The target is an HTH-type transcriptional regulator from Ruficoccus.

Target sequence: MQKEATATLQDWEIELLNIFVGLFDSFGVPKSVAQIYGVLFCADGPLTQEEIGQKLQISAGSASQGLRLLVDMGAAHRQSIPGQRGNQFTPERSMRRLLGYFLDAKMRPRMRTGKERLESLRDRLPADNMLARKRLESLLQWQNKASKLLPVISKFLT

Starting binder sequence: NDLFDEYERALRRDDFNIYDYLDFFDKADDDDVVRMLREILKRAKRGDERAFDVLFELIMRFAAVGGGSFDFDDFSFFRDPLLDDFRRQ

Backbone model:
């Protein structure tokens, strides 16, 4: 009889999964996807989609969709081994590269949206509210610097 | 150049203060800020802990400006692994 994924995970592995869930949540990544990354991170070697599904007790569709997201954002790597059926997956283990992918995939789009919202607010401020305008211009100046610097950081990290 | 050289030397001072150093980014023009960041990145790649701390703090500030809900404690768990990854390069 196959054991449940939680029954086969040691306490330290469960704690690591929860830390990754919290970190990935900060970047808007769903809990189920973060758990797949955590299983890959704790594994001794590459895992197939089926093995990941068994360890987490999730459907094949959920495992497939989560792995696709992780590969698209650079947090997991897909490989095919000649003569073997199906793909195997490994986690990105470099914290530097993982951070770089998060900055590119999640933070840059959010900064772009945030800048647009700040510019819209500036355009709607009453002309006589000089304090609010000054504070908003300071935020926009820092936003512009961050937008220029963030691509440099993410490229360096990846 | 004189401003850039002054802030580069600040990384080596015995009385180093990261927040005073980061005030440079508020005052510098765009060319100086990019040059400073590249030097910070170069030193962090070689394992310079002060340069790494500046980089880490810049990322936290970018998260705040970008409207993210970054939990500093979550990021703190990754500080040492990230620094170690830089030193292995």
């Amino acid at each position: 009889m196959q054991k449940e994924a939680t029954a086969t995970l040691q306490d330290w592995e469960i704690e690591l999964l929860n830390i990754f869930v919290g970190l990935f949540d900060s970047f808007g990544v769903p809990k189920s996807v973060a758990q797949i990354y955590g299983v890959l991170f704790c594994a001794d070697g590459p895992l197939t989609q089926e093995e990941i599904g068994q360890k987490l007790q999730i459907s094949a569709g959920s495992a497939s969709q989560g792995l696709r997201l992780l590969v698209d954002m650079g947090a997991a790597h897909r490989q095919s081994i000649p003569g073997q059926r199906g793909n195997q997956f490994t986690p990105e283990r470099s914290m530097r590269r993982l951070l770089g992918y998060f900055l590119d995939a999640k933070m840059r789009p959010r900064m772009r949206t945030g800048k647009e919202r700040l510019e819209s607010l500036r355009d709607r401020l009453p002309a006589d509210n000089m304090l609010a305008r000054k504070r908003l211009e300071s935020l926009l100046q820092w936003q512009n610097k961050a937008s220029k610097l963030l691509p440099v950081i993410s490229k360096f990290l990846t | 150049n004189d401003l850039f050289d002054e802030y580069e030397r600040a990384l080596r001072r015995d009385d180093f203060n990261i927040y005073d150093y980061l005030d440079f980014f508020d005052k510098a023009d765009d060319d100086d800020v990019v040059r400073m960041l590249r030097e910070i990145l170069k030193r962090a790649k070689r394992g310079d802990e002060r340069a790494f701390d500046v980089l880490f703090e810049l990322i936290m500030r970018f998260a705040a400006v970008g409207g993210g809900s970054f939990d500093f404690d979550d990021f703190s768990f990754f500080r040492d692994p990230l620094l170690d990854d830089f030193r292995r390069q």

Every structure and binding effect described here is computed rather than measured.

Incorporating D71E/D74Q/D85E into the binder is predicted to boost affinity. In helix 5, E85 keeps the aspartate's hydrogen bonds to target S94 and the R96 backbone, while also reaching the M95 backbone and packing against S94. Binder Q74 rests on target G22, which D74 only grazed. The binder's loop residue 71 loses a faint contact with target S26, and its Q89 stops packing on target R96. Glutamate's longer reach may help, but no single mutation can be credited. All three enter the baseline, the best design so far.

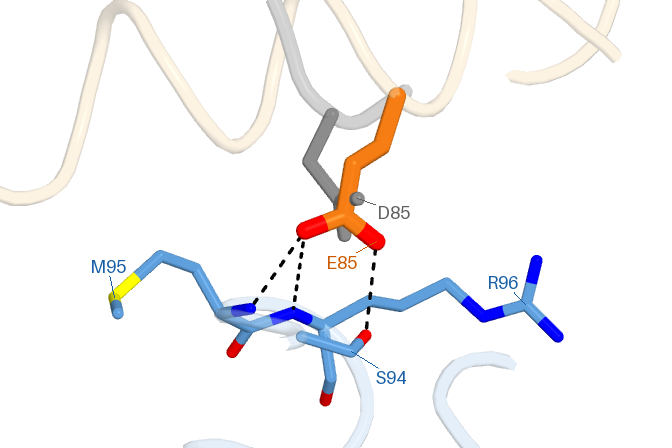
Binder D85E beside target S94, M95 and R96, with the old side chain gray, the new one orange and target residues blue. The close-ups each come from a single predicted structure, whose polar contacts are dashed; the description keeps to bonds found in a majority of the models.

Against the baseline, the E85V variant loses heavily on predicted affinity. It cannot be placed reliably on the target, so only the old contacts offer a clue. Valine's short, nonpolar side chain cannot accept hydrogen bonds from target S94 or the M95 and R96 backbone, which probably explains the loss. E85 stays.

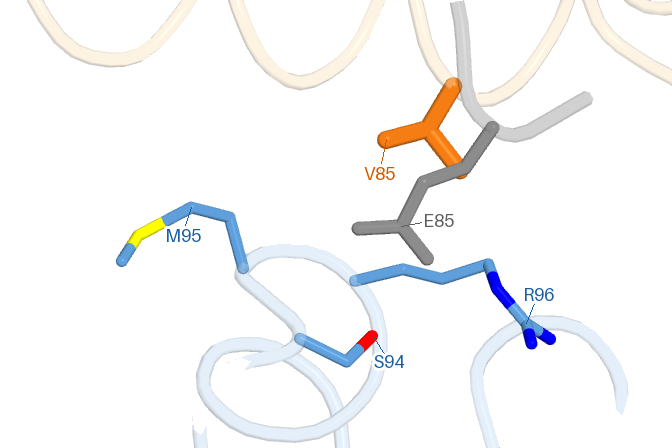
Binder E85V beside target S94, M95 and R96.

F25G/Q74A/F86S versus the baseline: predicted to be far weaker. There is no dependable pose, and the mutations are dropped. In the baseline, binder F25 in helix 2 lies against target W142 and L149, while in helix 5, Q74 meets target G22 and F86 meets target R96, F156 and L157. Removing two aromatic rings plausibly sacrifices much buried surface, though this round cannot apportion the blame.

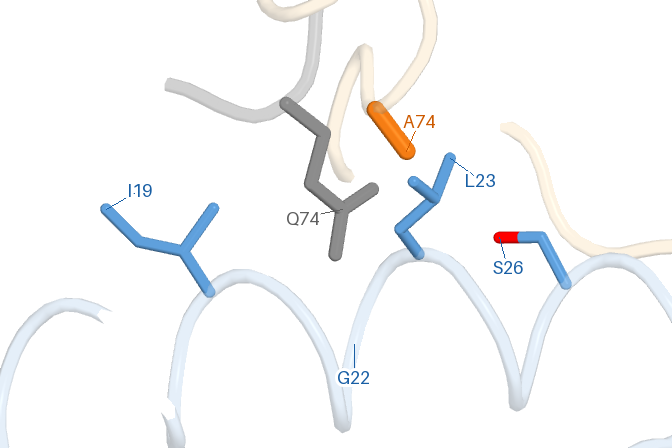
Binder Q74A beside target I19, G22, L23 and S26.

The prediction flags D30Y as probably much looser than the baseline. Binder D30, in helix 3, packs against target K148 and forms a salt bridge with it. Tyrosine removes the charge and adds bulk. Either could be the trouble, but the modelled complex is too uncertain to tell. D30 is retained.

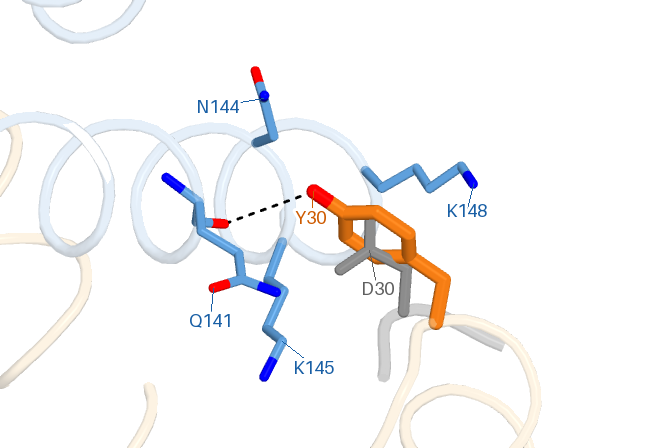
Binder D30Y beside target Q141, N144, K145 and K148.

The R38P/F70W variant's predicted binding underperforms the baseline. Binder R38 touched target V152, whereas proline makes no steady contact and, lacking a backbone NH, may disturb helix 3. In the binder's loop, W70 keeps the phenylalanine's contacts with target S26 and F27 but loses L23. Either mutation could be responsible, and neither is kept.

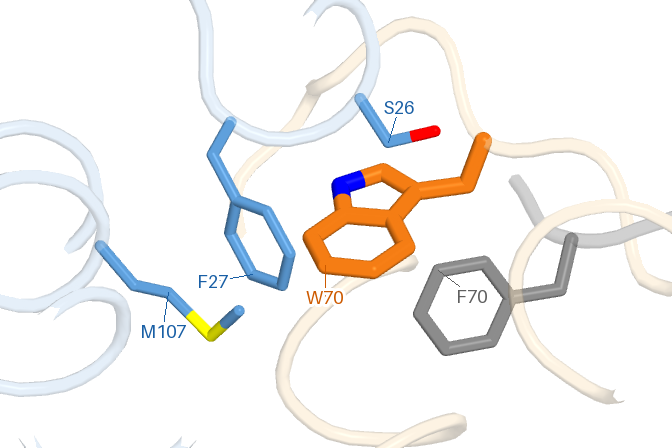
Binder F70W beside target S26, F27 and M107, with the old binder laid onto the new pose.

Incorporating L41F is expected to reduce affinity sharply. Binder L41, in helix 3, sits against target F156, and the variant yields no trustworthy pose. Since phenylalanine is also hydrophobic, the likelier problem is fitting a larger, rigid ring into the leucine's space. The baseline keeps L41.

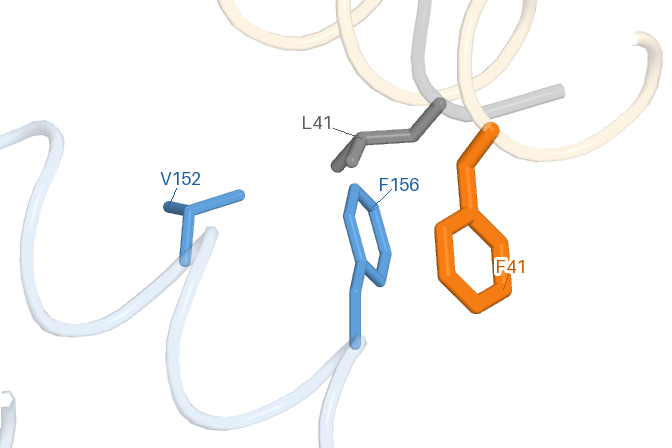
Binder L41F beside target V152 and F156.

Against the baseline, the D23S variant wins on computed affinity. Neither residue at this helix 2 position touches the target steadily, so direct contacts do not explain the gain. Elsewhere, binder F25 adds packing against target K145 and A146, and binder V33 against K145, suggesting a small resettling. Binder F62 loses target W142, and binder D30 loses its salt bridge to target K148, so that bridge appears dispensable. S23 is carried forward.

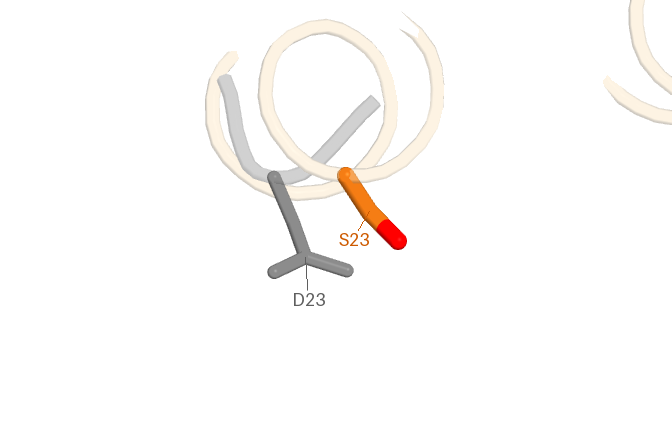
Binder D23S, with no target residue near enough to be drawn.

F25Y versus the baseline: about equivalent in predicted affinity. Tyrosine adds hydrogen bonds to the backbone of target W142 and A146 and still packs against W142, K145 and L149, though no longer against A146. Binder F62 and V65 also pick up target W142. The new bonds may only repay the cost of stripping water from the hydroxyl. F25 stays.

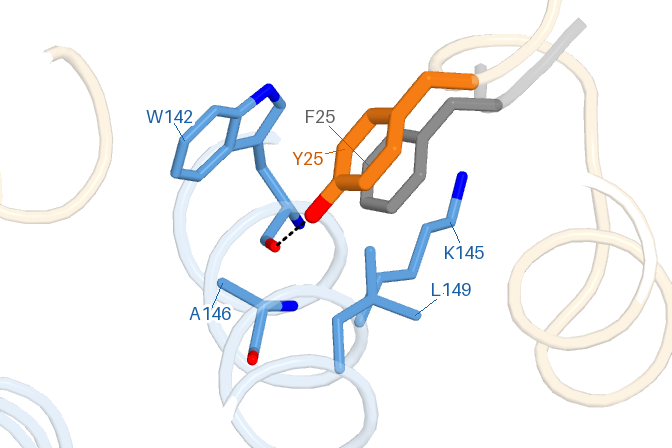
Binder F25Y beside target W142, K145, A146 and L149.

The next round flags L37S, predicted to bind more loosely than the baseline. From helix 3, binder L37 spans target L149, V152 and I153, while serine reaches only V152. A small polar residue probably leaves this hydrophobic patch poorly covered, even though binder L41 and L58 gain contacts with target V152 and L149, respectively. The mutation is discarded.

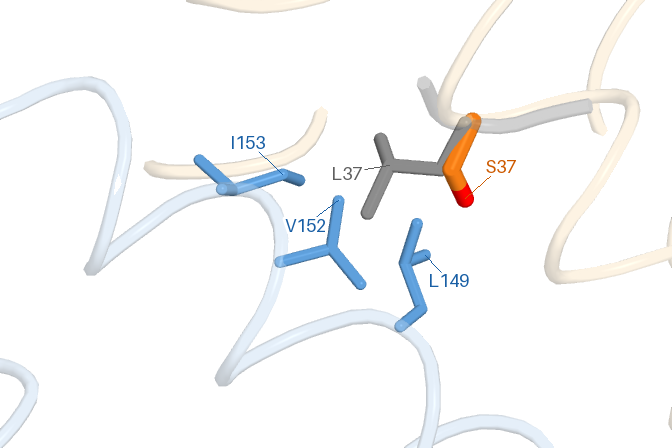
Binder L37S beside target L149, V152 and I153.

The F78I variant's modelled binding parallels the baseline. In helix 5, isoleucine keeps the ring's contact with target M95 but gives up L23. Binder F70 also leaves target L23, while binder F75 gains target S26. An aromatic ring seems unnecessary here, but with no gain, F78 remains.

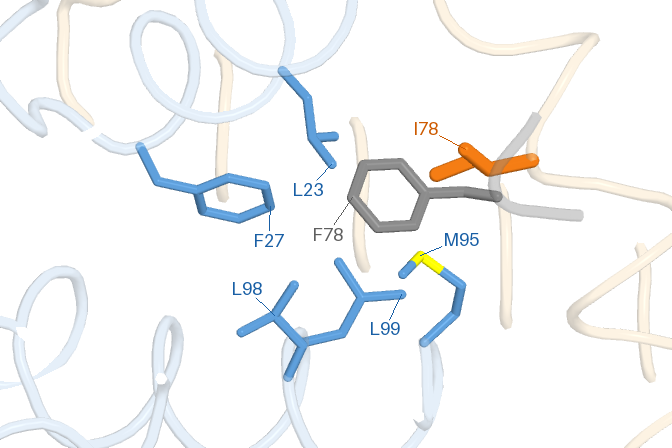
Binder F78I beside target L23, F27, M95, L98 and L99.

Incorporating F78W is not expected to alter affinity appreciably. Tryptophan keeps target L23 and M95 and extends to F27, L98, L99 and F102, while binder F70 again loses target L23. This hydrophobic patch seems to accept several sizes of side chain without rewarding wider coverage. The baseline is unchanged.

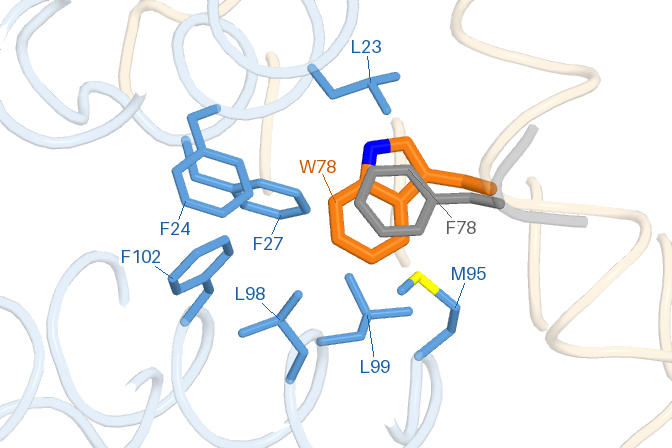
Binder F78W beside target L23, F27, M95, L98, L99 and F102.

Against the baseline, the L82I variant wins on predicted affinity. Leucine at this helix 5 position packed only against target R96, whereas isoleucine also meets M95 and L99. The two are isomers, so branching closer to the backbone probably gives a better fit. Binder F56 gains target L99, binder F78 gains target L98, and binder D30 recovers its salt bridge, although binder E85 loses its packing on target S94 and its bond to the M95 backbone. I82 joins the baseline.

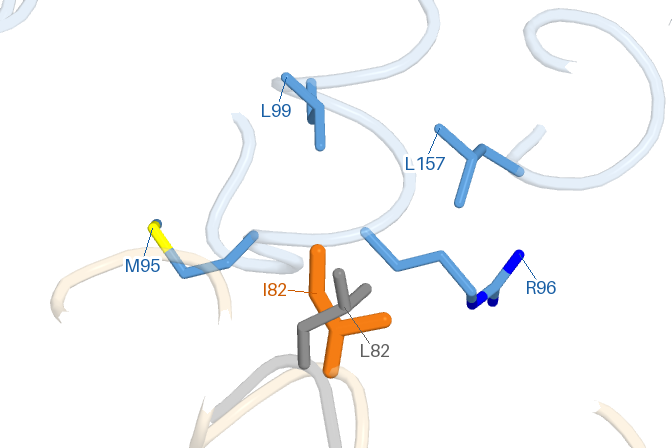
Binder L82I beside target M95, R96, L99 and L157.

F25W versus the baseline: computed to bind about equally well. Tryptophan still covers target W142, K145 and L149, but loses A146 and the backbone hydrogen bond to K145. Binder L22 and R61 gain target W142, while binder F77 loses target I19 and binder E85 its bond to target S94. These changes may roughly cancel, and F25 is kept.

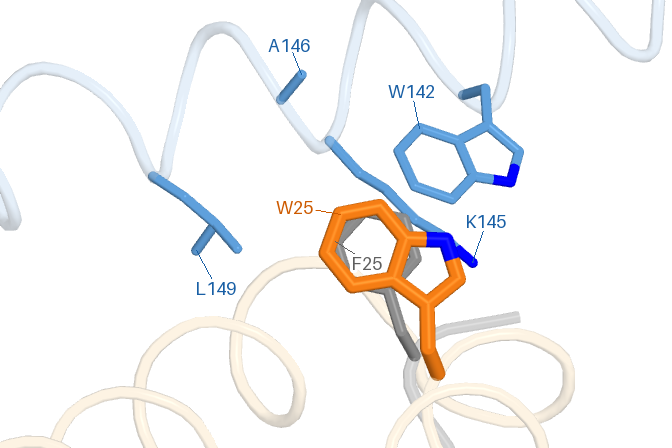
Binder F25W beside target W142, K145, A146 and L149.

The prediction flags L41D as probably far looser than the baseline. Aspartate still touches target F156, but puts a charge against a nonpolar ring, where shedding water is likely costly. Although binder I59 gains target L157, binder L55, F56 and F62 lose target I153, L99 and L150, respectively. Together with L41F, this suggests that both shape and hydrophobicity matter here. L41 stays.

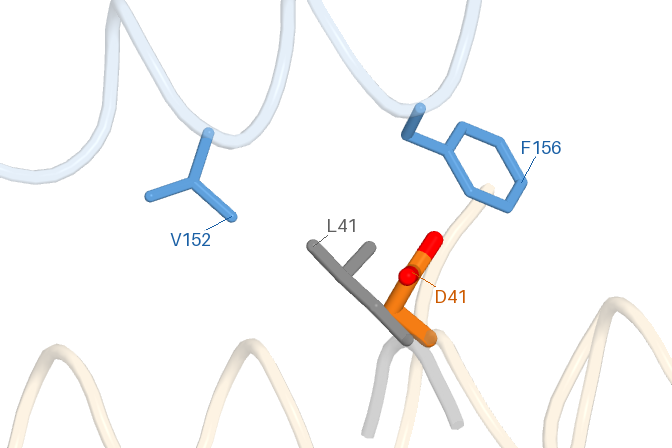
Binder L41D beside target V152 and F156.

The F62I/F78L variant's predicted binding outperforms the baseline. In helix 4, I62 keeps target A146 and L150 but gives up W142, L149 and I153. Binder L78 keeps target L23 and M95 but gives up L98, L99 and F102. Meanwhile, binder E85 regains its packing on target S94 and its bonds to the M95 and R96 backbone. The smaller side chains may let the helices seat better, though their separate effects are unknown. Both are carried forward.

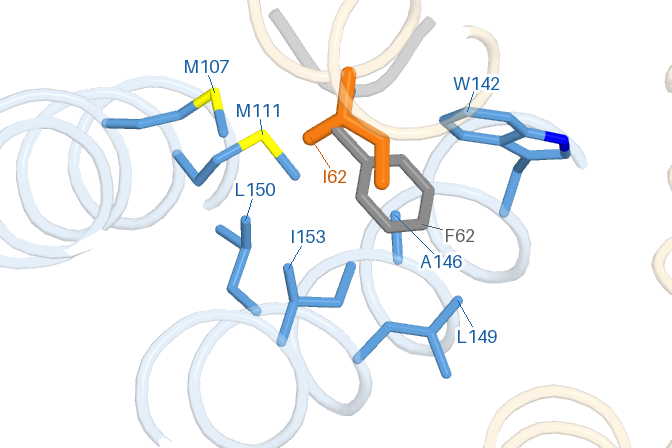
Binder F62I beside target W142, A146, L149, L150 and I153.

Incorporating P81Y is predicted to reduce affinity. Both residues pack against target M95 from helix 5. Farther away, binder D26 loses its backbone hydrogen bond to target K145 and binder I62 loses target A146, while binder R38, L58 and V65 gain contacts. These shifts give no clear explanation, though proline's rigidity may help set the local backbone. P81 remains.

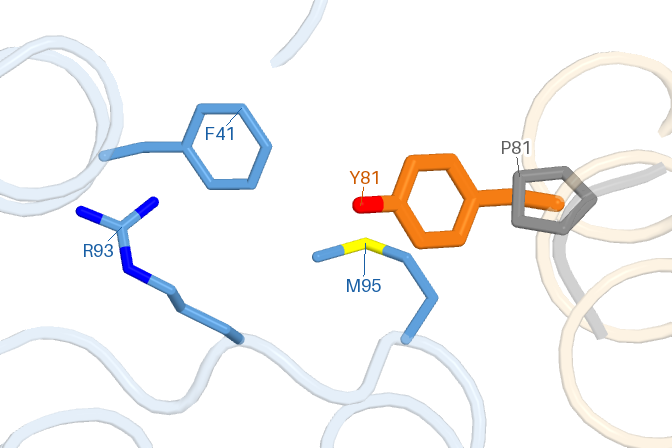
Binder P81Y beside target F41, R93 and M95.

Against the baseline, the F25M variant ties on predicted affinity. Methionine reproduces the packing against target W142, K145 and L149 and keeps the backbone bond to K145, while binder V65 gains target Q143. A flexible hydrophobic chain can apparently stand in for the ring, but it offers no advantage and is not adopted.

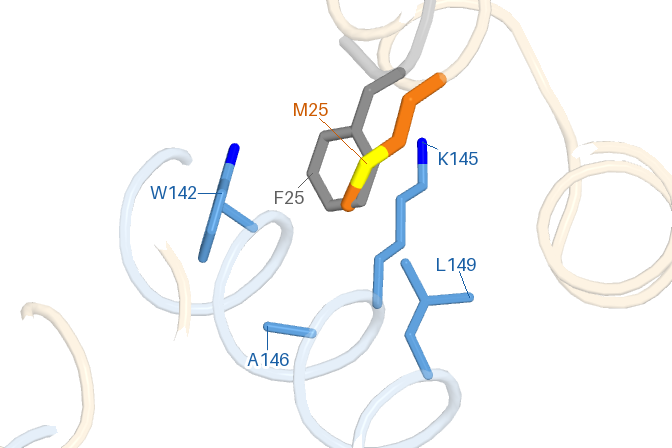
Binder F25M beside target W142, K145, A146 and L149.

The best design overall carries D23S/F62I/D71E/D74Q/F78L/L82I/D85E. It is predicted to bind far better than the starting binder, and its interface is modelled with confidence.

Final binder sequence: NDLFDEYERALRRDDFNIYDYLSFFDKADDDDVVRMLREILKRAKRGDERAFDVLFELIMRIAAVGGGSFEFDQFSFLRDPILDEFRRQ

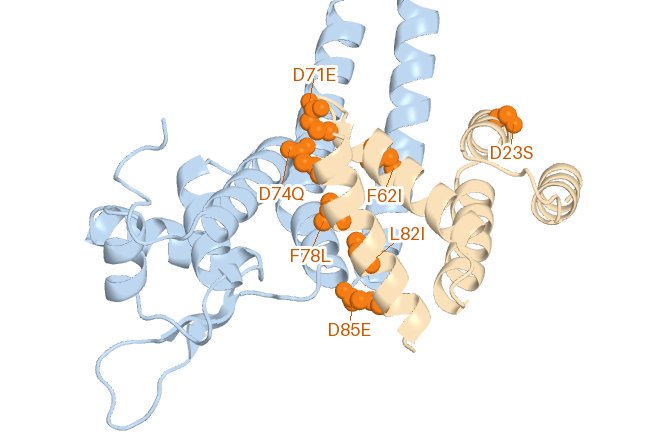
The whole final complex, with the target pale blue, the binder pale orange and the side chains that differ from the start as orange spheres.

Along the target helix spanning W142 to F156, the predictions favor well-fitted hydrophobic side chains. Binder L37 covers target L149, V152 and I153, binder L41 meets target F156, and binder I62 meets target A146 and L150. Binder position 25 accepts phenylalanine, tyrosine, tryptophan or methionine about equally. Nearby, the binder's backbone bonds to target K145, and aspartate is preferred over tyrosine at binder position 30, facing target K148.

Around target S94 to L99, the predictions favor a hydrogen-bonding glutamate at binder position 85, isoleucine at 82 and proline at 81, with F86 retained against target R96 and F156. Binder position 78 tolerates hydrophobic residues of several sizes, and extra bulk earns nothing there. The changes to avoid in the binder are a small polar residue at 37, a negative charge or a ring at 41, and a short nonpolar residue at 85. Stripping the rings from 25 and 86, or introducing P38 and W70, also looks unfavorable, though these were tried only in combination.